# Designing a nanobody against a putative Fis-like DNA-binding protein

The target is a putative Fis-like DNA-binding protein from Gammaproteobacteria.

Target sequence: MTLDASHHQGILDHYVAHEAGREPLRDCVREAVEHYFAQMSDHDISGLYQMVISETEQPLLETVMLQTRGNQSKAAQILGISRSTLRKKLAQYDLD

Starting nanobody (both chains are numbered sequentially): EVQLVESGGGLVQAGGSLRLSCVASGITRKKKILAWYRQPPGNERDWVATILRGLARYADSVKGRFTVSRDNAKNTLYLQMNSLEPEDTATYYCWDAWHDIWGQGTLVTVSS

The two are predicted to dock like this:
């Protein structure tokens, strides 16, 4: 069965909510960002976009590379990106 | 160029332990994803373990008995094999995922 983007999002929400009482991914990110702002109430905030993206993207890449046993072509396929893009991202996070 | 050389194989009785080493030679910083595979006599090469920096995954058949680790100062990947069984008898290979390079292998024989 081929899944569209909205179907994939529903599956991700369901899967996360069912694993050991864990929250959906988007709620985890929201809570983390809200907590960050609460701790920085009187301070200038910068770099949040890159911080959140890197904290999410790095474990995604690590997990998929381990799952595929280092197979870059299979990992790229699972991630929905090109092998060239995957190799660039792996280098960015010092995972090459 | 990158070369991988395995060592530490040998004959061991069931229940015993061995520690395999894989030394990477050549100058590269691209060795974060390394793996151990094994090829039992007359069979296909089977996955044993993969390490990504400090994170590791293992085949179900070796979980709890084998541990993969690395010493970056020595450019060496290790496979600690405990509670060995006759079914662990194989030629063990290390694999560099980034360069797609294999070592020549080291033979492990586990006798009953």
């Amino acid at each position: 069965m081929t899944l569209d983007a909205s179907h994939h999002q529903g599956i991700l929400d369901h899967y996360v909510a069912h694993e050991a009482g864990r929250e959906p991914l988007r709620d985890c990110v929201r809570e983390a960002v809200e907590h960050y702002f609460a701790q920085m109430s009187d301070h200038d905030i910068s770099g949040l976009y890159q911080m959140v993206i890197s904290e999410t993207e790095q474990p995604l890449l690590e997990t998929v590379m381990l799952q595929t046993r280092g197979n870059q072509s299979k990992a790229a396929q699972i991630l929905g990106i090109s092998r060239s893009t995957l190799r660039k991202k792996l280098a960015q996070y010092d995972l090459d | 160029e990158v070369q991988l050389v395995e060592s530490g194989g040998g004959l061991v009785q069931a229940g015993g332990s061995l520690r395999l080493s894989c030394v990477a030679s050549g100058i590269t910083r691209k060795k974060k994803i390394l793996a151990w595979y094994r090829q039992p006599p007359g069979n296909e090469r089977d996955w044993v373990a993969t390490i990504l920096r400090g994170l590791a995954r293992y085949a179900d058949s070796v979980k709890g008995r084998f541990t993969v680790s690395r010493d970056n100062a020595k450019n060496t990947l290790y496979l600690q094999m405990n509670s060995l069984e006759p079914e662990d008898t194989a030629t063990y290979y290390c694999w560099d995922a980034w360069h797609d390079i294999w070592g020549q292998g080291t033979l492990v024989t586990v006798s009953s």

All structures and binding outcomes here are predictions, with no experimental measurements behind them.

1. The binder's Arg53 hydrogen-bonds to the backbone of target Tyr93 and rests on Leu95, while its Ala97 lies against target Gly70. Would arginine 53 to methionine with alanine 97 to asparagine make predicted binding better or worse? Far worse, so the starting design remains the running best. The variant has no reliable placement, perhaps because methionine forfeits the hydrogen bond or asparagine crowds Gly70.

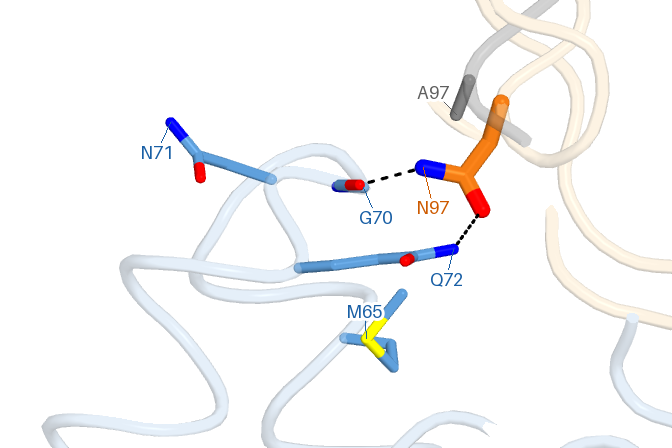
Alanine 97 to asparagine near target Met65, Gly70 and Gln72, with the old side chain gray, the new one orange and target residues blue. Only one of the repeated predictions is pictured each time, with dashes for its possible hydrogen bonds; the text counts only contacts that most of the models share.

2. The binder's Ala56, in CDR2, makes no consistent target contact. True or false: alanine 56 to threonine would outperform the running best in predicted binding? True, and the mutation is carried forward. Thr56 makes no consistent contact either, but the binder's Ala97 gains a backbone hydrogen bond to target Gln72, and its Thr50 eases away from target Arg69. The benefit may be indirect, through loop shape.

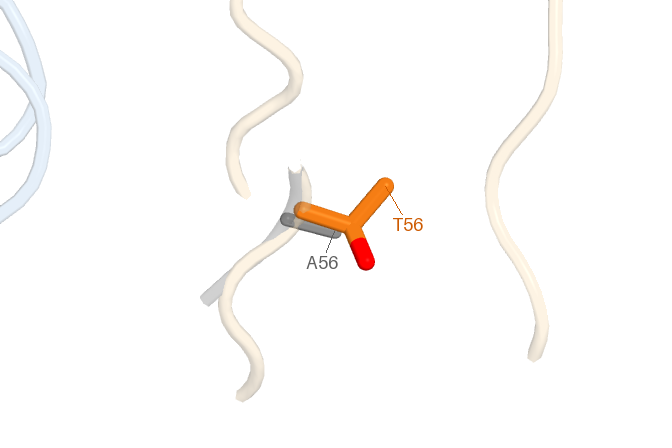
Alanine 56 to threonine, with no target residue near enough to draw.

3. The binder's Thr50 grazes target Leu66 and Arg69, and its Arg57 leans on Leu66. Do threonine 50 to tyrosine and arginine 57 to tryptophan push predicted affinity up or down? Sharply down, and both are dropped. No dependable complex emerges, possibly because two aromatic rings cannot fit against this end of the target helix.

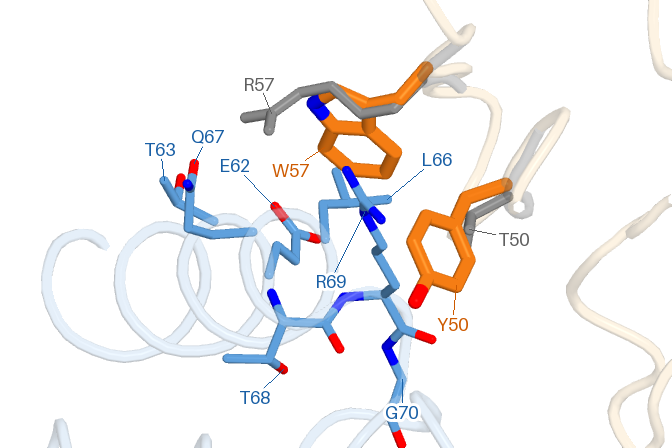
Threonine 50 to tyrosine and arginine 57 to tryptophan, overlaid on the earlier pose near target Leu66, Gln67 and Arg69.

4. The binder's Leu52, in CDR2, nestles against target Glu62, Leu66 and Leu95. Is the leucine 52 to phenylalanine variant expected to bind better or worse? Much worse, so leucine stays. This mutation alone leaves the docking uncertain. Phenylalanine is still hydrophobic, which points to size or shape as the likely problem.

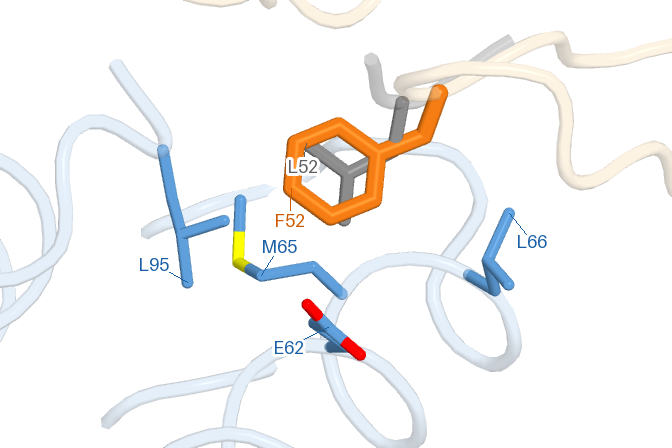
Leucine 52 to phenylalanine among target Glu62, Met65, Leu66 and Leu95.

5. The binder's Leu52 and Arg57 both touch target Leu66. True or false: leucine 52 to phenylalanine combined with arginine 57 to glutamine would beat the running best? False; it is predicted to fall far short and is discarded. The placement is again uncertain, suggesting that a shorter, neutral residue at 57 cannot make up for the ring.

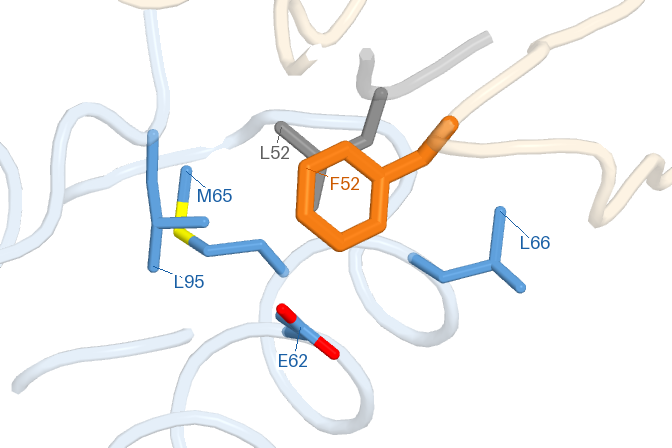
Leucine 52 to phenylalanine beside target Glu62, Met65, Leu66 and Leu95.

6. The binder's Leu52 and Arg53 share target Leu95, and Arg53 hydrogen-bonds to the target backbone at Tyr93 and Asp94. Which way do leucine 52 to tryptophan and arginine 53 to tyrosine move computed affinity? Steeply down, and neither is kept. No convincing arrangement is found. Crowding at 52 would fit step 4, though losing the arginine may also matter.

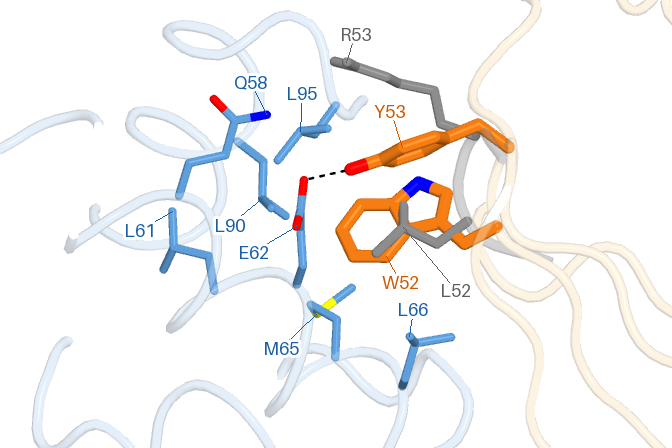
Leucine 52 to tryptophan and arginine 53 to tyrosine near target Gln58, Glu62, Leu66 and Leu95.

7. The binder's Lys32, in CDR1, lies along target Asp94 to Asp96, with a salt bridge to Asp94 and a backbone-to-backbone hydrogen bond with Asp96. Its Thr50 skims target Leu66 and Arg69. Would lysine 32 to tyrosine with threonine 50 to glutamate make modelled binding better or worse? Far worse, so the running best stands. The variant cannot be placed reliably; making the binder more negative may suit the target's acidic tail poorly.

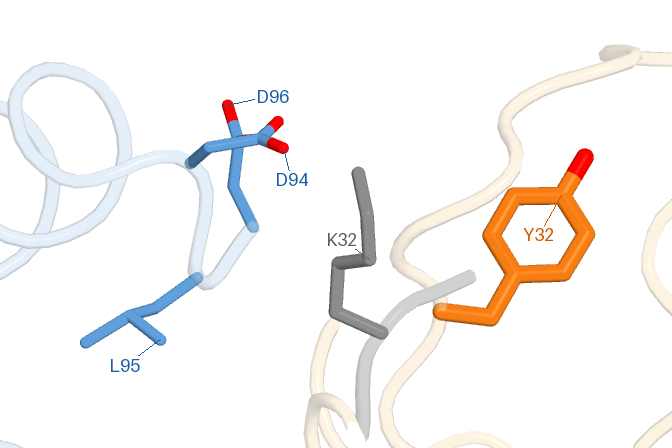
Lysine 32 to tyrosine, overlaid on the earlier pose beside target Asp94, Leu95 and Asp96.

8. The binder's Arg29 brushes target Asp96, and its Leu52 meets target Glu62, Leu66 and Leu95. True or false: arginine 29 to tyrosine with leucine 52 to methionine would improve predicted binding? False; it weakens greatly, and both are dropped. Tyr29 has no lasting contact, Met52 keeps leucine's partners and adds target Met65, and binder Arg57 gains a hydrogen bond to target Gln67. These contacts do not explain the loss.

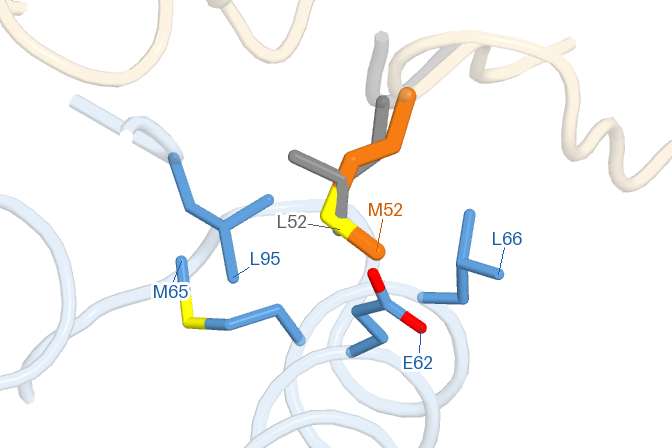
Leucine 52 to methionine among target Glu62, Met65, Leu66 and Leu95.

9. Take the same binder residues, Arg29 beside the target's tail and Leu52 on the Leu66 patch. Do arginine 29 to glycine and leucine 52 to valine push predicted affinity up or down? Up, giving a new running best. Gly29 has no lasting contact, and Val52 sits on target Glu62, Met65 and Leu66. Binder Thr50 settles onto target Leu66 and Arg69. Binder Lys30 loses its packing and salt bridge with target Asp96, while binder Lys32 trades its Asp96 hydrogen bond for one to the Asp94 backbone. The smaller valine may let CDR2 sit closer, but glycine could contribute too.

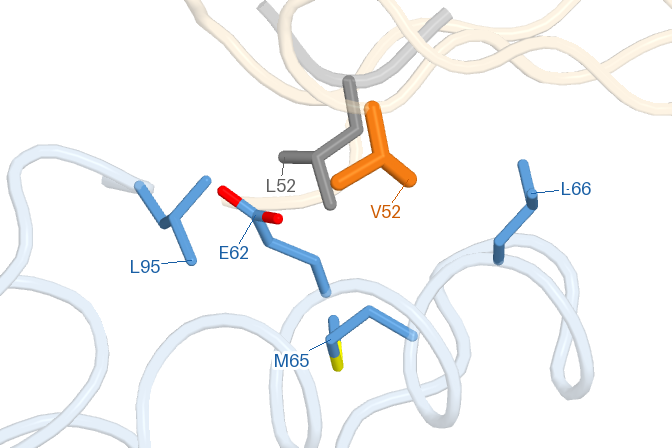
Leucine 52 to valine among target Glu62, Met65, Leu66 and Leu95.

10. The binder's Thr50 now presses on target Leu66 and Arg69, and its Ala97 on target Gly70. Would threonine 50 to glutamate with alanine 97 to glycine leave predicted binding better or worse? Much worse, and neither is kept. No trustworthy complex results. Although glutamate could pair with Arg69, burying its charge beside Leu66 may be costly, and glycine removes a packing methyl group.

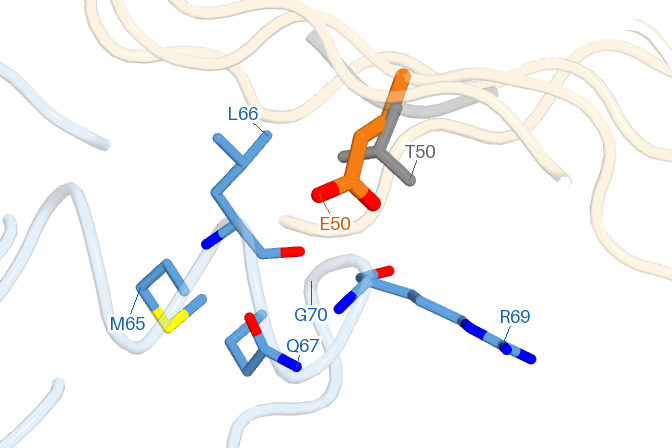
Threonine 50 to glutamate, overlaid on the earlier pose near target Leu66, Arg69 and Gly70.

11. The binder's Ile33 touches target Met65. Its Trp98, in CDR3, lies against target Arg87, Leu90 and Asp96, with a backbone hydrogen bond to Arg87. True or false: isoleucine 33 to tryptophan with tryptophan 98 to aspartate would outperform the running best? False; it is predicted to do far worse and is discarded. The docking is unresolved. Position 33 may be overfilled, while aspartate replaces a broad ring with negative charge near Asp96.

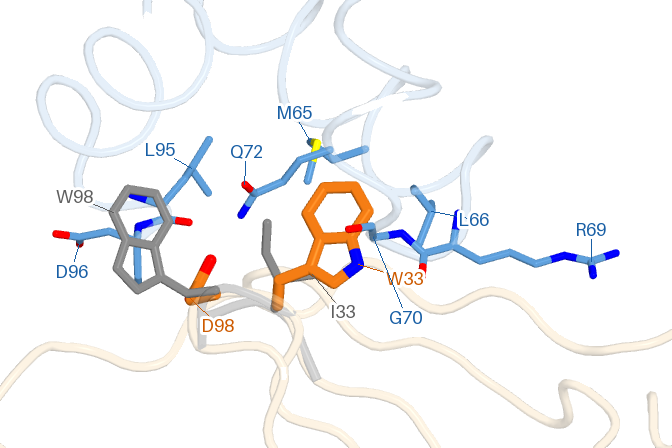
Isoleucine 33 to tryptophan and tryptophan 98 to aspartate, overlaid on the earlier pose near target Met65, Gln72 and Asp96.

12. The binder's Thr50 rests on target Leu66 and Arg69, while its Leu55 only grazes target Glu62 and Leu66. Do threonine 50 to serine and leucine 55 to aspartate raise or lower expected affinity? They lower it greatly and are dropped. No clear binding position emerges. Both remove nonpolar surface near Leu66, and aspartate may also repel Glu62.

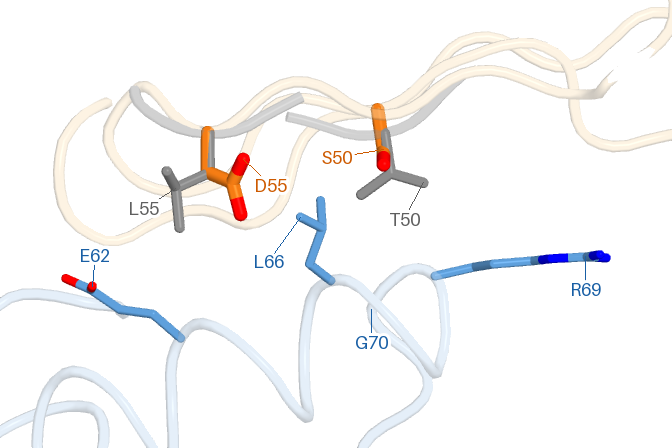
Threonine 50 to serine and leucine 55 to aspartate, overlaid on the earlier pose near target Glu62, Leu66 and Arg69.

13. The binder's Thr50 contacts target Leu66 and Arg69, and its Trp98 contacts target Arg87, Leu90 and Asp96. Would threonine 50 to aspartate with tryptophan 98 to tyrosine make computed binding better or worse? Far worse, leaving the running best unchanged. The variant has no reliable placement. From this step alone, either the new charge or the smaller ring could be responsible.

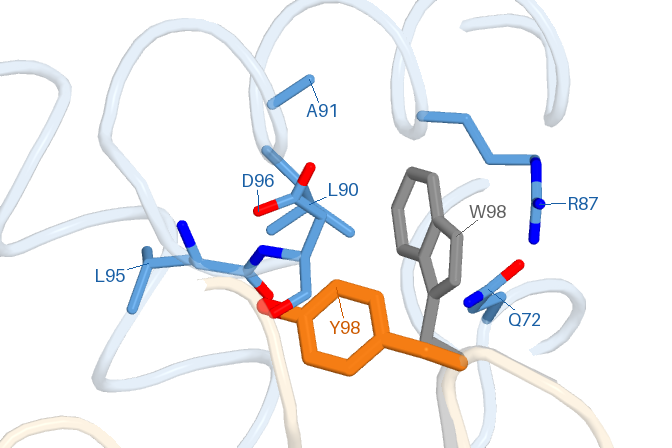
Tryptophan 98 to tyrosine, overlaid on the earlier pose near target Gln72, Arg87, Leu90 and Asp96.

14. The binder's Lys31 brushes target Asp96, which its Trp98 also touches, along with target Arg87 and Leu90. True or false: lysine 31 to asparagine with tryptophan 98 to tyrosine would improve predicted binding? True, and both are carried forward. Tyr98 keeps tryptophan's contacts and adds a backbone hydrogen bond to target Gln72, while Asn31 skims target Asp94 and Leu95. Binder Ile33 reaches Leu95, and binder Lys32 loses its hydrogen bond to Asp94. Either mutation could supply the gain, but tyrosine's fit here makes aspartate the likelier problem in step 13.

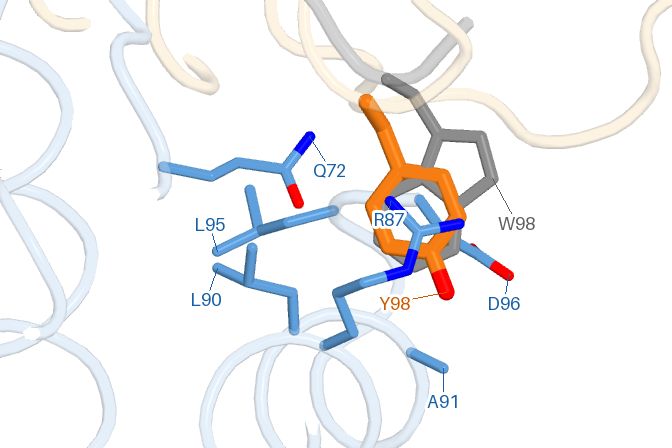
Tryptophan 98 to tyrosine near target Gln72, Arg87, Leu90 and Asp96.

15. The binder's Arg57 lies on target Leu66 and Gln67 and hydrogen-bonds to the Gln67 backbone, close to the like-charged target Arg69. Its Tyr98 covers target Arg87, Leu90 and Asp96. Do arginine 57 to glutamine and tyrosine 98 to leucine push modelled affinity up or down? Far down, and neither is kept. Gln57 still touches Leu66 and hydrogen-bonds to Gln67, but stops packing against the latter. Leu98 keeps both backbone hydrogen bonds, yet trades packing against Arg87 for target Gln72. The lost packing may outweigh any relief of charge repulsion.

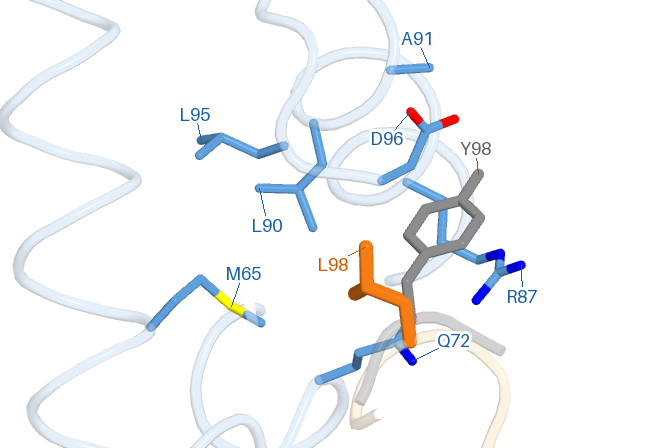
Tyrosine 98 to leucine near target Gln72, Arg87, Leu90 and Asp96.

16. The binder's Lys32 now hydrogen-bonds to the backbone of target Asp96. Is the lysine 32 to proline variant predicted to bind better or worse? Neither; it is about the same, so lysine stays. Pro32 only skims the target's tail, and binder Val52 loses target Met65. Binder Thr28 and Gly29 gain hydrogen bonds to Asp96, which may compensate.

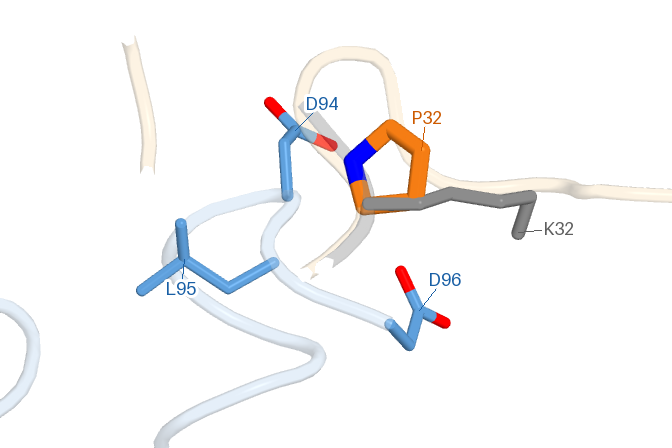
Lysine 32 to proline beside target Asp94, Leu95 and Asp96.

The best design overall comes from step 14 and is predicted to bind far better than the start, with a confidently modelled interface. It carries arginine 29 to glycine, lysine 31 to asparagine, leucine 52 to valine, alanine 56 to threonine and tryptophan 98 to tyrosine.

Final sequence: EVQLVESGGGLVQAGGSLRLSCVASGITGKNKILAWYRQPPGNERDWVATIVRGLTRYADSVKGRFTVSRDNAKNTLYLQMNSLEPEDTATYYCWDAYHDIWGQGTLVTVSS

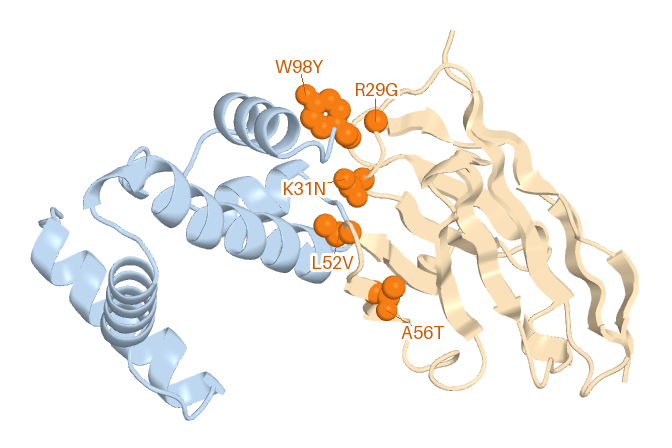
The whole final complex, with the target pale blue, the binder pale orange and side chains that differ from the start as orange spheres.

The predictions favor compact, uncharged binder side chains against the target's Glu62 to Arg69 stretch: isoleucine at 33, threonine at 50 and valine at 52. Trp47 and Leu55 add nonpolar packing, and Thr56 seems to help indirectly. Two binder arginines border this patch, with Arg53 forming a salt bridge to target Glu62 and a hydrogen bond to the Tyr93 backbone, and Arg57 reaching the Gln67 backbone.

In CDR3, the favored design sets Trp95 and a small Ala97 against target Gly70, and an aromatic ring at 98 against target Arg87, Leu90 and Asp96. CDR1's contacts with the acidic tail appear more adaptable. The predictions argue against an aromatic ring at binder position 52 and, less firmly because these mutations came in pairs, against acids at 50 or 55, extra bulk at 33 or 50, and losing the ring at 98.